Mutating a minibinder against the Halovulum protease inhibitor Inh

The surface this binder covered on Inh, a protease inhibitor from Halovulum, was a patch of beta strands and adjoining loops. Hydrophobic side chains lay across its middle, with charged residues and glycine-containing turns around the edges. All structures and binding outcomes here were computed by a prediction model, not measured.

Target sequence: MRAAFLGLCLAVNPALAQVVDPGAFERLSTGRTLSFEQQGLPFGAEQYLPGRRVIWQFADGSCANGIWFPDGPHICFLYDTGGPAQCWLFERRAGNYFARSAGLPPGDPSELRLSGETDGPLACAAPGLGV

Starting binder: MKKLFKKLEKLIEKFGEENFDKAVQEYFKENPGALSSLFSEKDKDKRIKPMEDFLESLIKILEKRAKK

A model of the two together, with the target as the first chain:
């Protein structure tokens, strides 16, 4: 009698993620511009500069200056616009990178997907554009 | 706020990211309640002072380390 163990029907989802620690995040980001999508739509792009400095470009093309810093497993961002700090858990899943806001469950609609990487600066790095 | 960001950026450039990360760790260790004000406070008027206090504290920590 070969037991048909239904345990084999407990498929482990291949969506298990590996957290991107702050050191790995620095190697991924610094010197690059990363682009993100949310629910398959362009969300924005961020240029990463030496010294934990960031420049975020919103979907409308405007930019904000900021810094990032590690806090436990999270990568936290603070911008000179006066908005609340944003902390993200960066994860690698099935060859892709994702960012999930701290305190939100896996699969939340606000999750970002890394959609592009370039070595060049954002277009809004030039001074003189109005707010 | 922007003036504090620019000052901090210059200090990070001078002292490096490792010293900046240590300053952040020191701040949150000594100010365990401050995290809530930076991340969760939805009222901008209540958020600005804690944000400025955070930036000023990091600047002070880095400047102290420079004098040693």
């Amino acid at each position: 009698m070969r037991a048909a163990f239904l345990g084999l029907c407990l498929a482990v989802n291949p969506a298990l993620a590996q957290v991107v620690d702050p050191g790995a995040f620095e190697r991924l980001s610094t010197g690059r511009t990363l682009s993100f999508e949310q629910q398959g739509l362009p969300f924005g792009a961020e240029q990463y500069l030496p010294g934990r400095r960031v420049i975020w470009q919103f979907a409308d093309g405007s930019c904000a200056n900021g810094i990032w810093f590690p806090d436990g497993p999270h990568i936290c961002f603070l911008y000179d616009t006066g908005g609340p700090a944003q902390c993200w858990l960066f994860e690698r899943r099935a060859g892709n990178y994702f960012a999930r806001s701290a305190g939100l469950p896996p699969g939340d609609p606000s999750e970002l997907r890394l959609s592009g990487e370039t070595d060049g600066p954002l277009a809004c790095a030039a001074p003189g554009l109005g707010v | 706020m922007k003036k504090l960001f620019k000052k901090l950026e210059k200090l990070i450039e001078k002292f490096g990211e490792e010293n900046f990360d240590k300053a952040v760790q020191e701040y949150f260790k000594e100010n365990p309640g401050a995290l809530s004000s930076l991340f969760s406070e939805k009222d901008k008027d209540k958020r600005i002072k804690p944000m400025e206090d955070f930036l000023e504290s990091l600047i002070k920590i880095l400047e102290k380390r420079a004098k040693k």

The binder had 68 residues in four helices. Its F5, F20, V24, F28, M51 and F54 gathered around the target's I67, F69 and L78, while its E9 and D21 formed salt bridges with target R53 and R52. Each mutant was built from and compared with the reference, the best design up to that point. Below, target residues are labelled as such, and all others are the binder's.

The mutant with F5I/E17I/D21M/R47K was predicted to be a far weaker binder than the reference. The model could not place it reliably, so its contacts were unknown. It had given up the F5 ring, which lay across target G66, I67 and L78 to D80, along with the acid that paired with target R52. Either loss could have mattered.

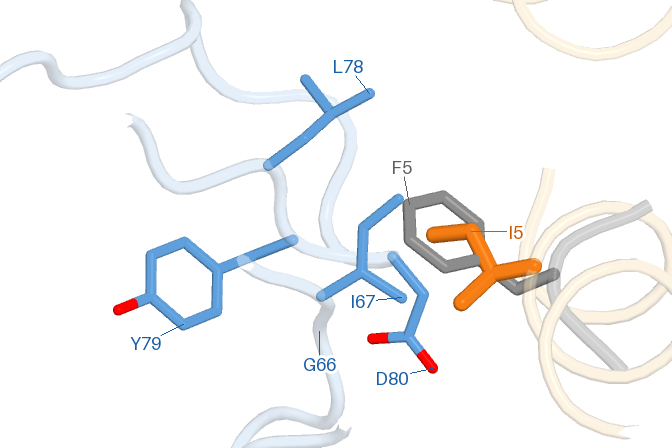
F5I laid onto the earlier pose near target I67, L78 and D80, with the old side chain gray, the new one orange and target residues blue. Each close-up shows one of several predicted models, with close polar atoms joined by dashes; some don't hold up in repeat predictions, and the text doesn't count them.

K2D/F5W/F28Y/L35A made predicted binding much weaker, again leaving the pose uncertain. K2 had rested against target D80, so aspartate there may have been repelled, and tryptophan may have been too bulky for the F5 site. Neither mutation was tested alone.

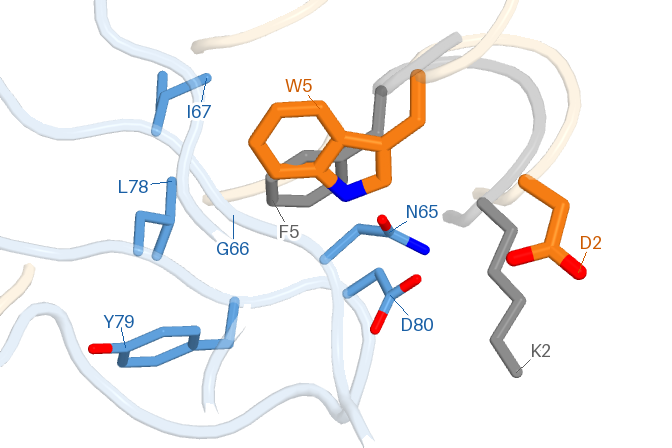
F5W and K2D near target I67, L78 and D80.

The model said E17N/L38M strengthened the interface, and this mutant became the reference. E17 had sat close to another acid, target E26. Neutral asparagine gave up a hydrogen bond to the backbone of target G51 but still touched target R52, and plausibly relieved the repulsion. M38 kept the backbone-to-backbone hydrogen bond with target A85. The credit belonged to the pair.

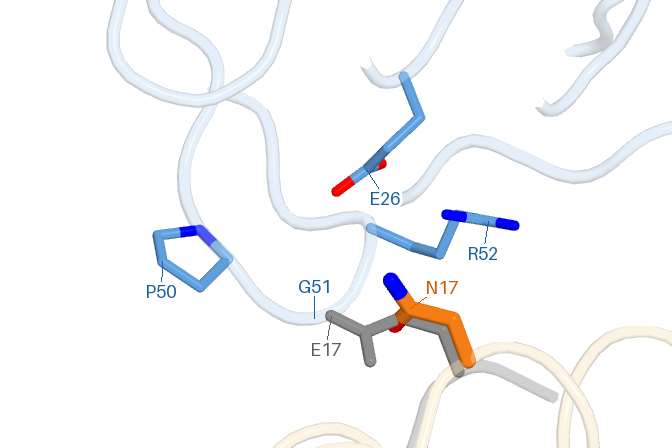
E17N near target E26, G51 and R52.

The M1Y mutant was a weaker predicted binder than the reference. Tyrosine kept the contact with target D80, reached target G82 and hydrogen-bonded to the backbone of target Y79. However, K2 lost its salt bridge to target D80, and K44 left target G82. The ring seemed to cost its neighbours more than it added.

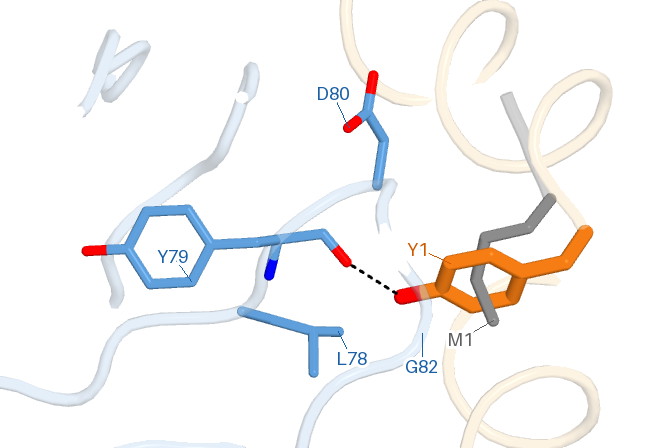
M1Y near target Y79, D80 and G82.

F5I/N17E/D21Y/R47K made binding much weaker in the prediction, and no trustworthy pose emerged. It restored the acid near target E26, removed the salt bridge to target R52, and replaced both F5 and R47, which had hydrogen-bonded to the backbone of target G82. The damage could not be traced to one mutation.

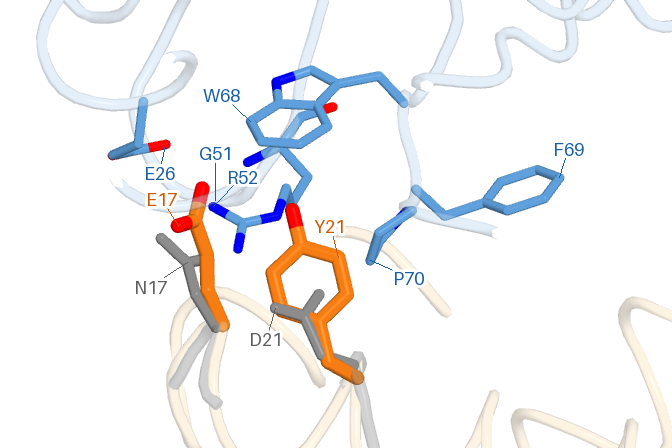
D21Y and N17E laid onto the earlier pose near target E26, R52 and P70.

According to the model, F20L/L35V weakened the interface. Both smaller side chains lost touch with target F69: L20 held only target R52, and V35 also let go of target D71 and C87. New contacts from F28, F39 and I48 did not make up the difference, suggesting that covering target F69 mattered.

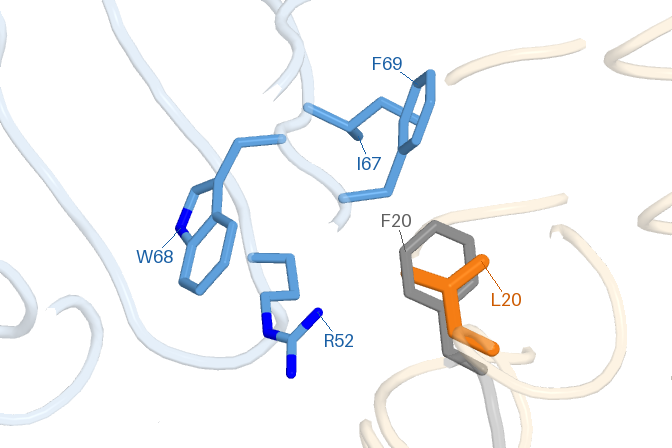
F20L near target R52 and F69.

With F5Y/F20Y/L35Y/L55I, the binder was predicted to fall far below the reference. Y5 gained hydrogen bonds to target D80 and the backbone of target N65, and Y20 gained one to the backbone of target W68. But positions 5 and 55 both left target L78, Y35 left target F69, and M1 and K2 left target D80. The new polar bonds apparently could not repay the lost packing.

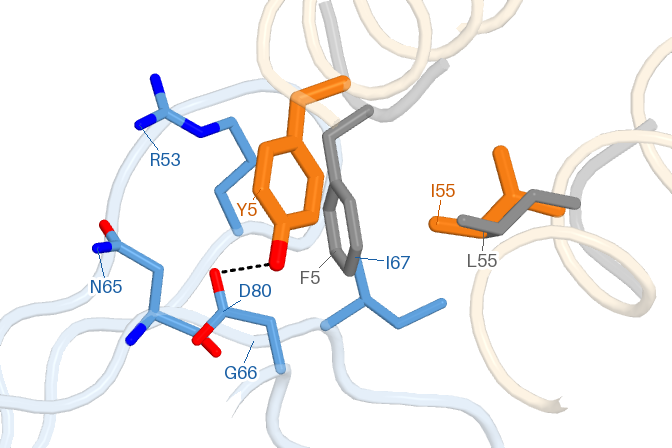
F5Y and L55I near target N65, I67 and D80, with the old binder laid onto the new pose.

N17Q/F20K/F28L/F39L made the modelled binding much weaker, with no dependable placement. It removed the F20 and F28 rings from target F69 and the F39 ring from target C87. Lysine at 20 also put a positive charge where the old ring had touched target R52, a likely poor match.

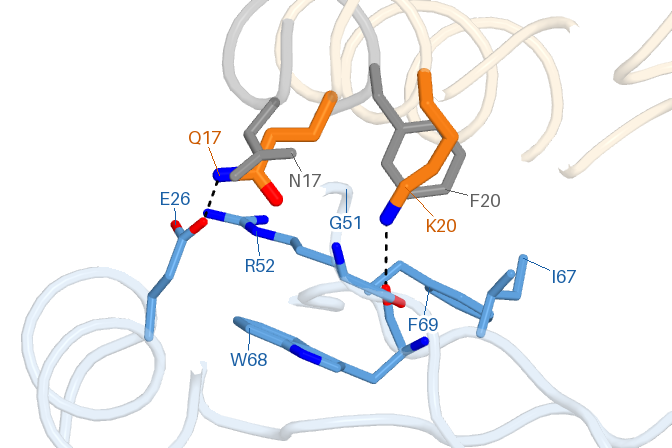
F20K and N17Q near target E26, R52 and F69.

The model found that F28Y left the interface about as strong as before, so the reference stood. The new hydroxyl allowed a hydrogen bond to the backbone of target P70, and the ring moved its contact from target F69 to target D71. Meanwhile L35 lost its hold on the target, which may have cancelled the gain.

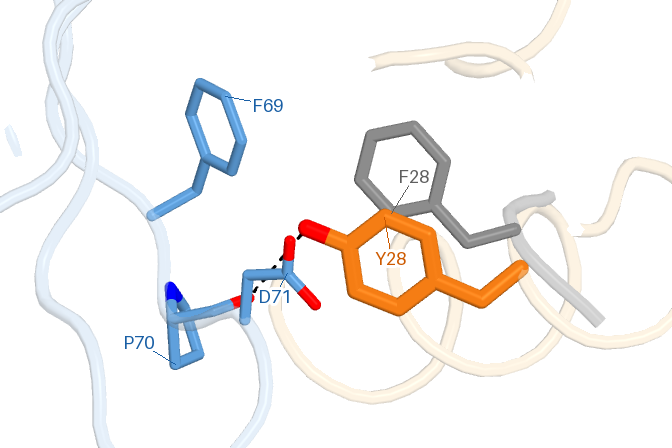
F28Y near target F69, P70 and D71.

The L8M/L35S/M51N/F54Y mutant was a far weaker predicted binder, and its pose was unresolved. L35, M51 and F54 had together covered target F69 and L78. Making all three more polar at once probably undermined that hydrophobic centre, though the result said little about each separately.

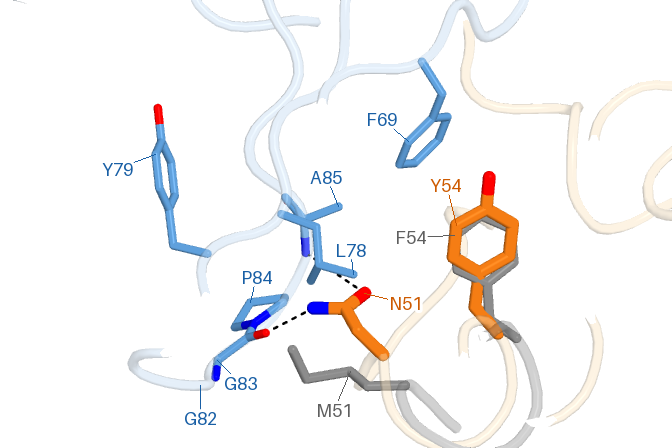
M51N and F54Y near target F69, L78 and G83.

N17W/F54W made computed binding much weaker. F54 had fitted against target F69 and L78, and N17 against target R52. The large indole rings may have crowded either site, but there was no reliable structure in which to check.

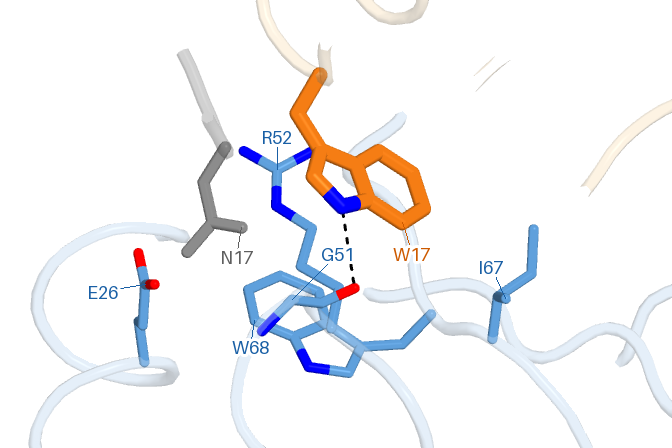
N17W near target E26, G51 and R52.

The model said L8R/I12E/V24K/L35A greatly weakened the interface, and it could not settle on a pose. Three hydrophobic residues became charged, including I12 beside target G51 and V24 against target F69, while alanine cut L35 short. Burying charges is costly, and the changes may also have disturbed the packing of the helices.

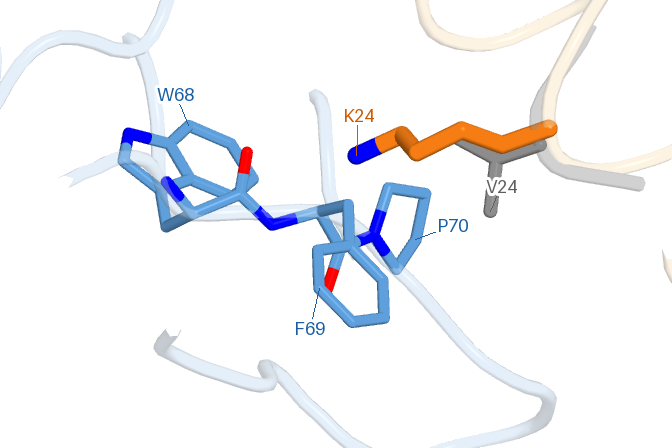
V24K laid onto the earlier pose near target W68, F69 and P70.

The binder carrying F39W/R47K was predicted to be weaker than the reference. W39 still reached target C87, but K47 kept only target P84, losing target G83 and the hydrogen bond to the backbone of target G82. M38 lost its backbone bond to target A85, and K44 lost its contacts with target T81 and G82. The shorter lysine, the bulkier tryptophan or both seemed to loosen the grip on this loop.

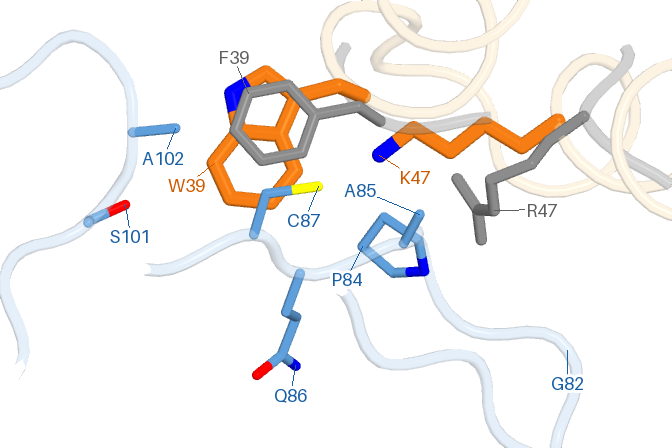
F39W and R47K near target G82, P84, A85 and C87.

E9D/D21V made expected binding much weaker, without a credible pose. Both original residues had formed salt bridges with target arginines. Valine could not pair with target R52, and aspartate, though still acidic, may have been too short to reach target R53.

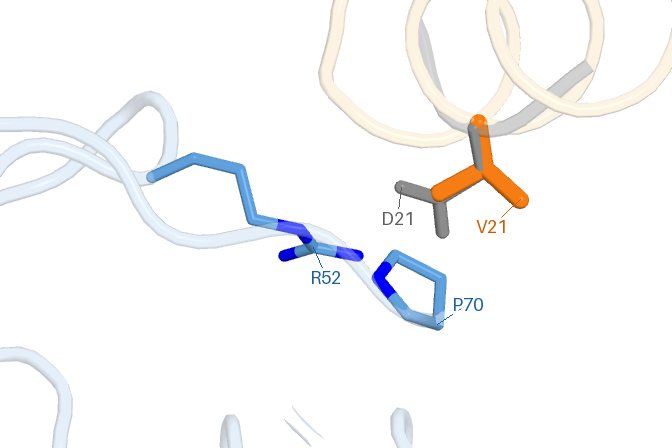
D21V laid onto the earlier pose near target R52 and P70.

In the model, E9Y strengthened the interface, and it was carried forward in the new reference. Tyrosine gave up the salt bridge but still lay against target R53, added contacts with target G66 and I67, and hydrogen-bonded to the backbone of target G66. Glycine leaves a strand's backbone exposed, which probably suited a flat ring with a polar tip. As a lone mutation, it earned the credit.

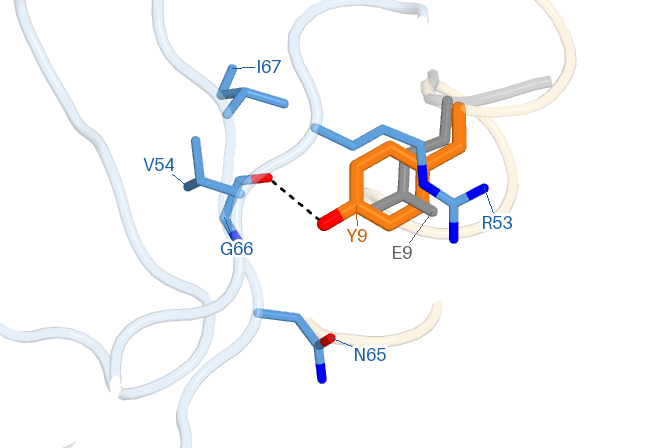
E9Y near target R53, G66 and I67.

The F39Q/M51N mutant was comparable to the reference in predicted binding and was not kept. Q39 touched target A85 but no longer target Q86 or C87. N51 traded contacts with target L78 and G82 for a hydrogen bond to the backbone of target G83. M38 gained packing against target A85, while M1 and K44 lost contacts. This edge appeared to tolerate polar amides.

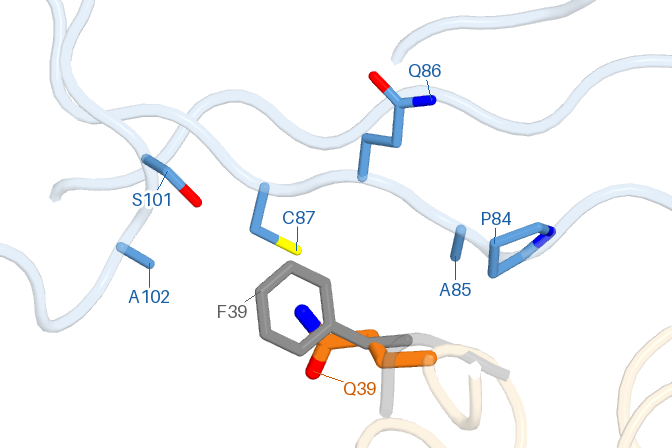
F39Q near target A85, Q86 and C87.

F28Y/F39Q/M51N/A66G made predicted binding stronger, and this mutant became the reference. Y28 again bonded to the backbone of target P70, but this time L35 kept its contacts. N51 bonded to the backbone of target G83 while still touching target L78, Q39 reached target A85 and C87, and L8 settled against target I67. Binder position 66 made no lasting contact as alanine or glycine, so the contacts did not explain its role. F28Y and F39Q/M51N had each been neutral earlier, so the gain may have come from combining them, from A66G, or both.

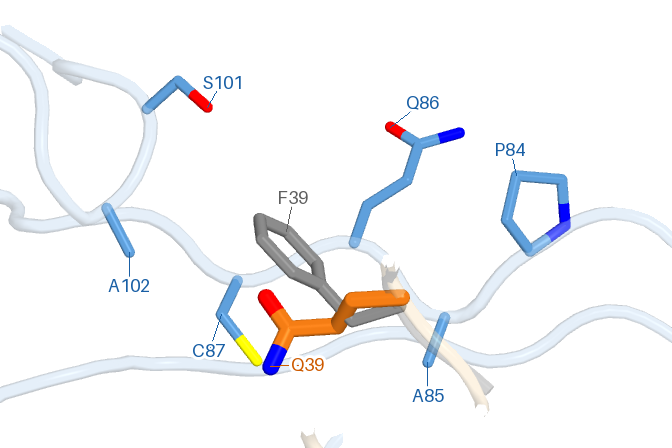
F39Q near target A85, Q86 and C87.

The model said N17Q/M38E greatly weakened the interface. Q17 gained hydrogen bonds to target E26 and the backbone of target G51, but E38 lost everything methionine had held at target L78 and A85, including the backbone bond. Y28 also lost its bond to target P70. A charge beside hydrophobic residues was the likelier culprit, although the mutations were not separated.

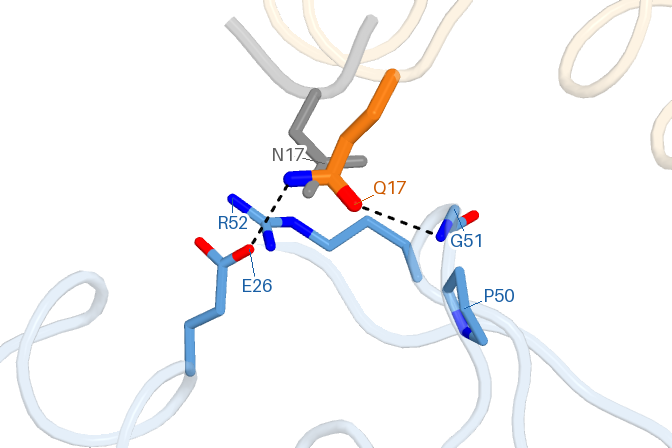
N17Q near target E26, G51 and R52.

The best design overall carried E9Y/E17N/F28Y/L38M/F39Q/M51N/A66G. It was predicted to bind far better than the starting binder, with a confidently modelled interface.

Final binder: MKKLFKKLYKLIEKFGNENFDKAVQEYYKENPGALSSMQSEKDKDKRIKPNEDFLESLIKILEKRGKK

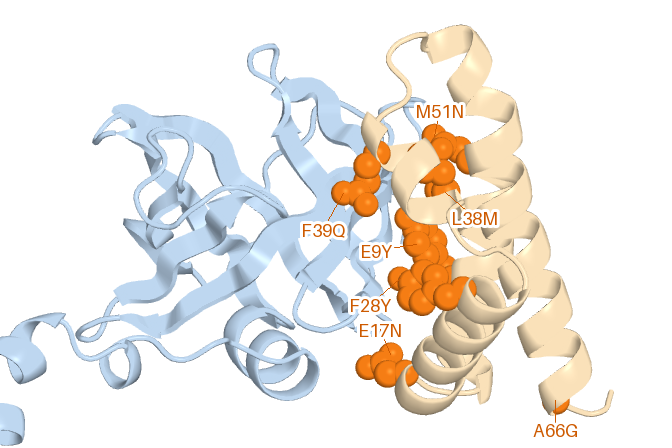
The final complex, with the target pale blue, the binder pale orange and side chains that differ from the start as orange spheres.

The predictions favored, first, a well-fitted hydrophobic cover over target I67, F69 and L78. Binder F5, F20, V24, L35, M38, F54 and L55 supplied it. Mutants that shrank these residues, charged them or swapped in bulkier rings generally fared worse, though those changes always came with others.

Around that centre, the predictions favored side chains able to hydrogen-bond to the target's backbone. The clearest case was tyrosine at 9, reaching target G66. Arginine at 47 served target G82, while tyrosine at 28 and asparagine at 51 served target P70 and G83 and helped only as part of a larger set. Position 39 tolerated glutamine. For charge, the preferred arrangement was lysine at 2 by target D80, aspartate at 21 by target R52, and a small neutral amide at 17 near target E26.

The changes to avoid, by these predictions, were acids facing the target's acids, charges against its hydrophobic centre, and new hydrogen bonds bought by disturbing existing packing or salt bridges.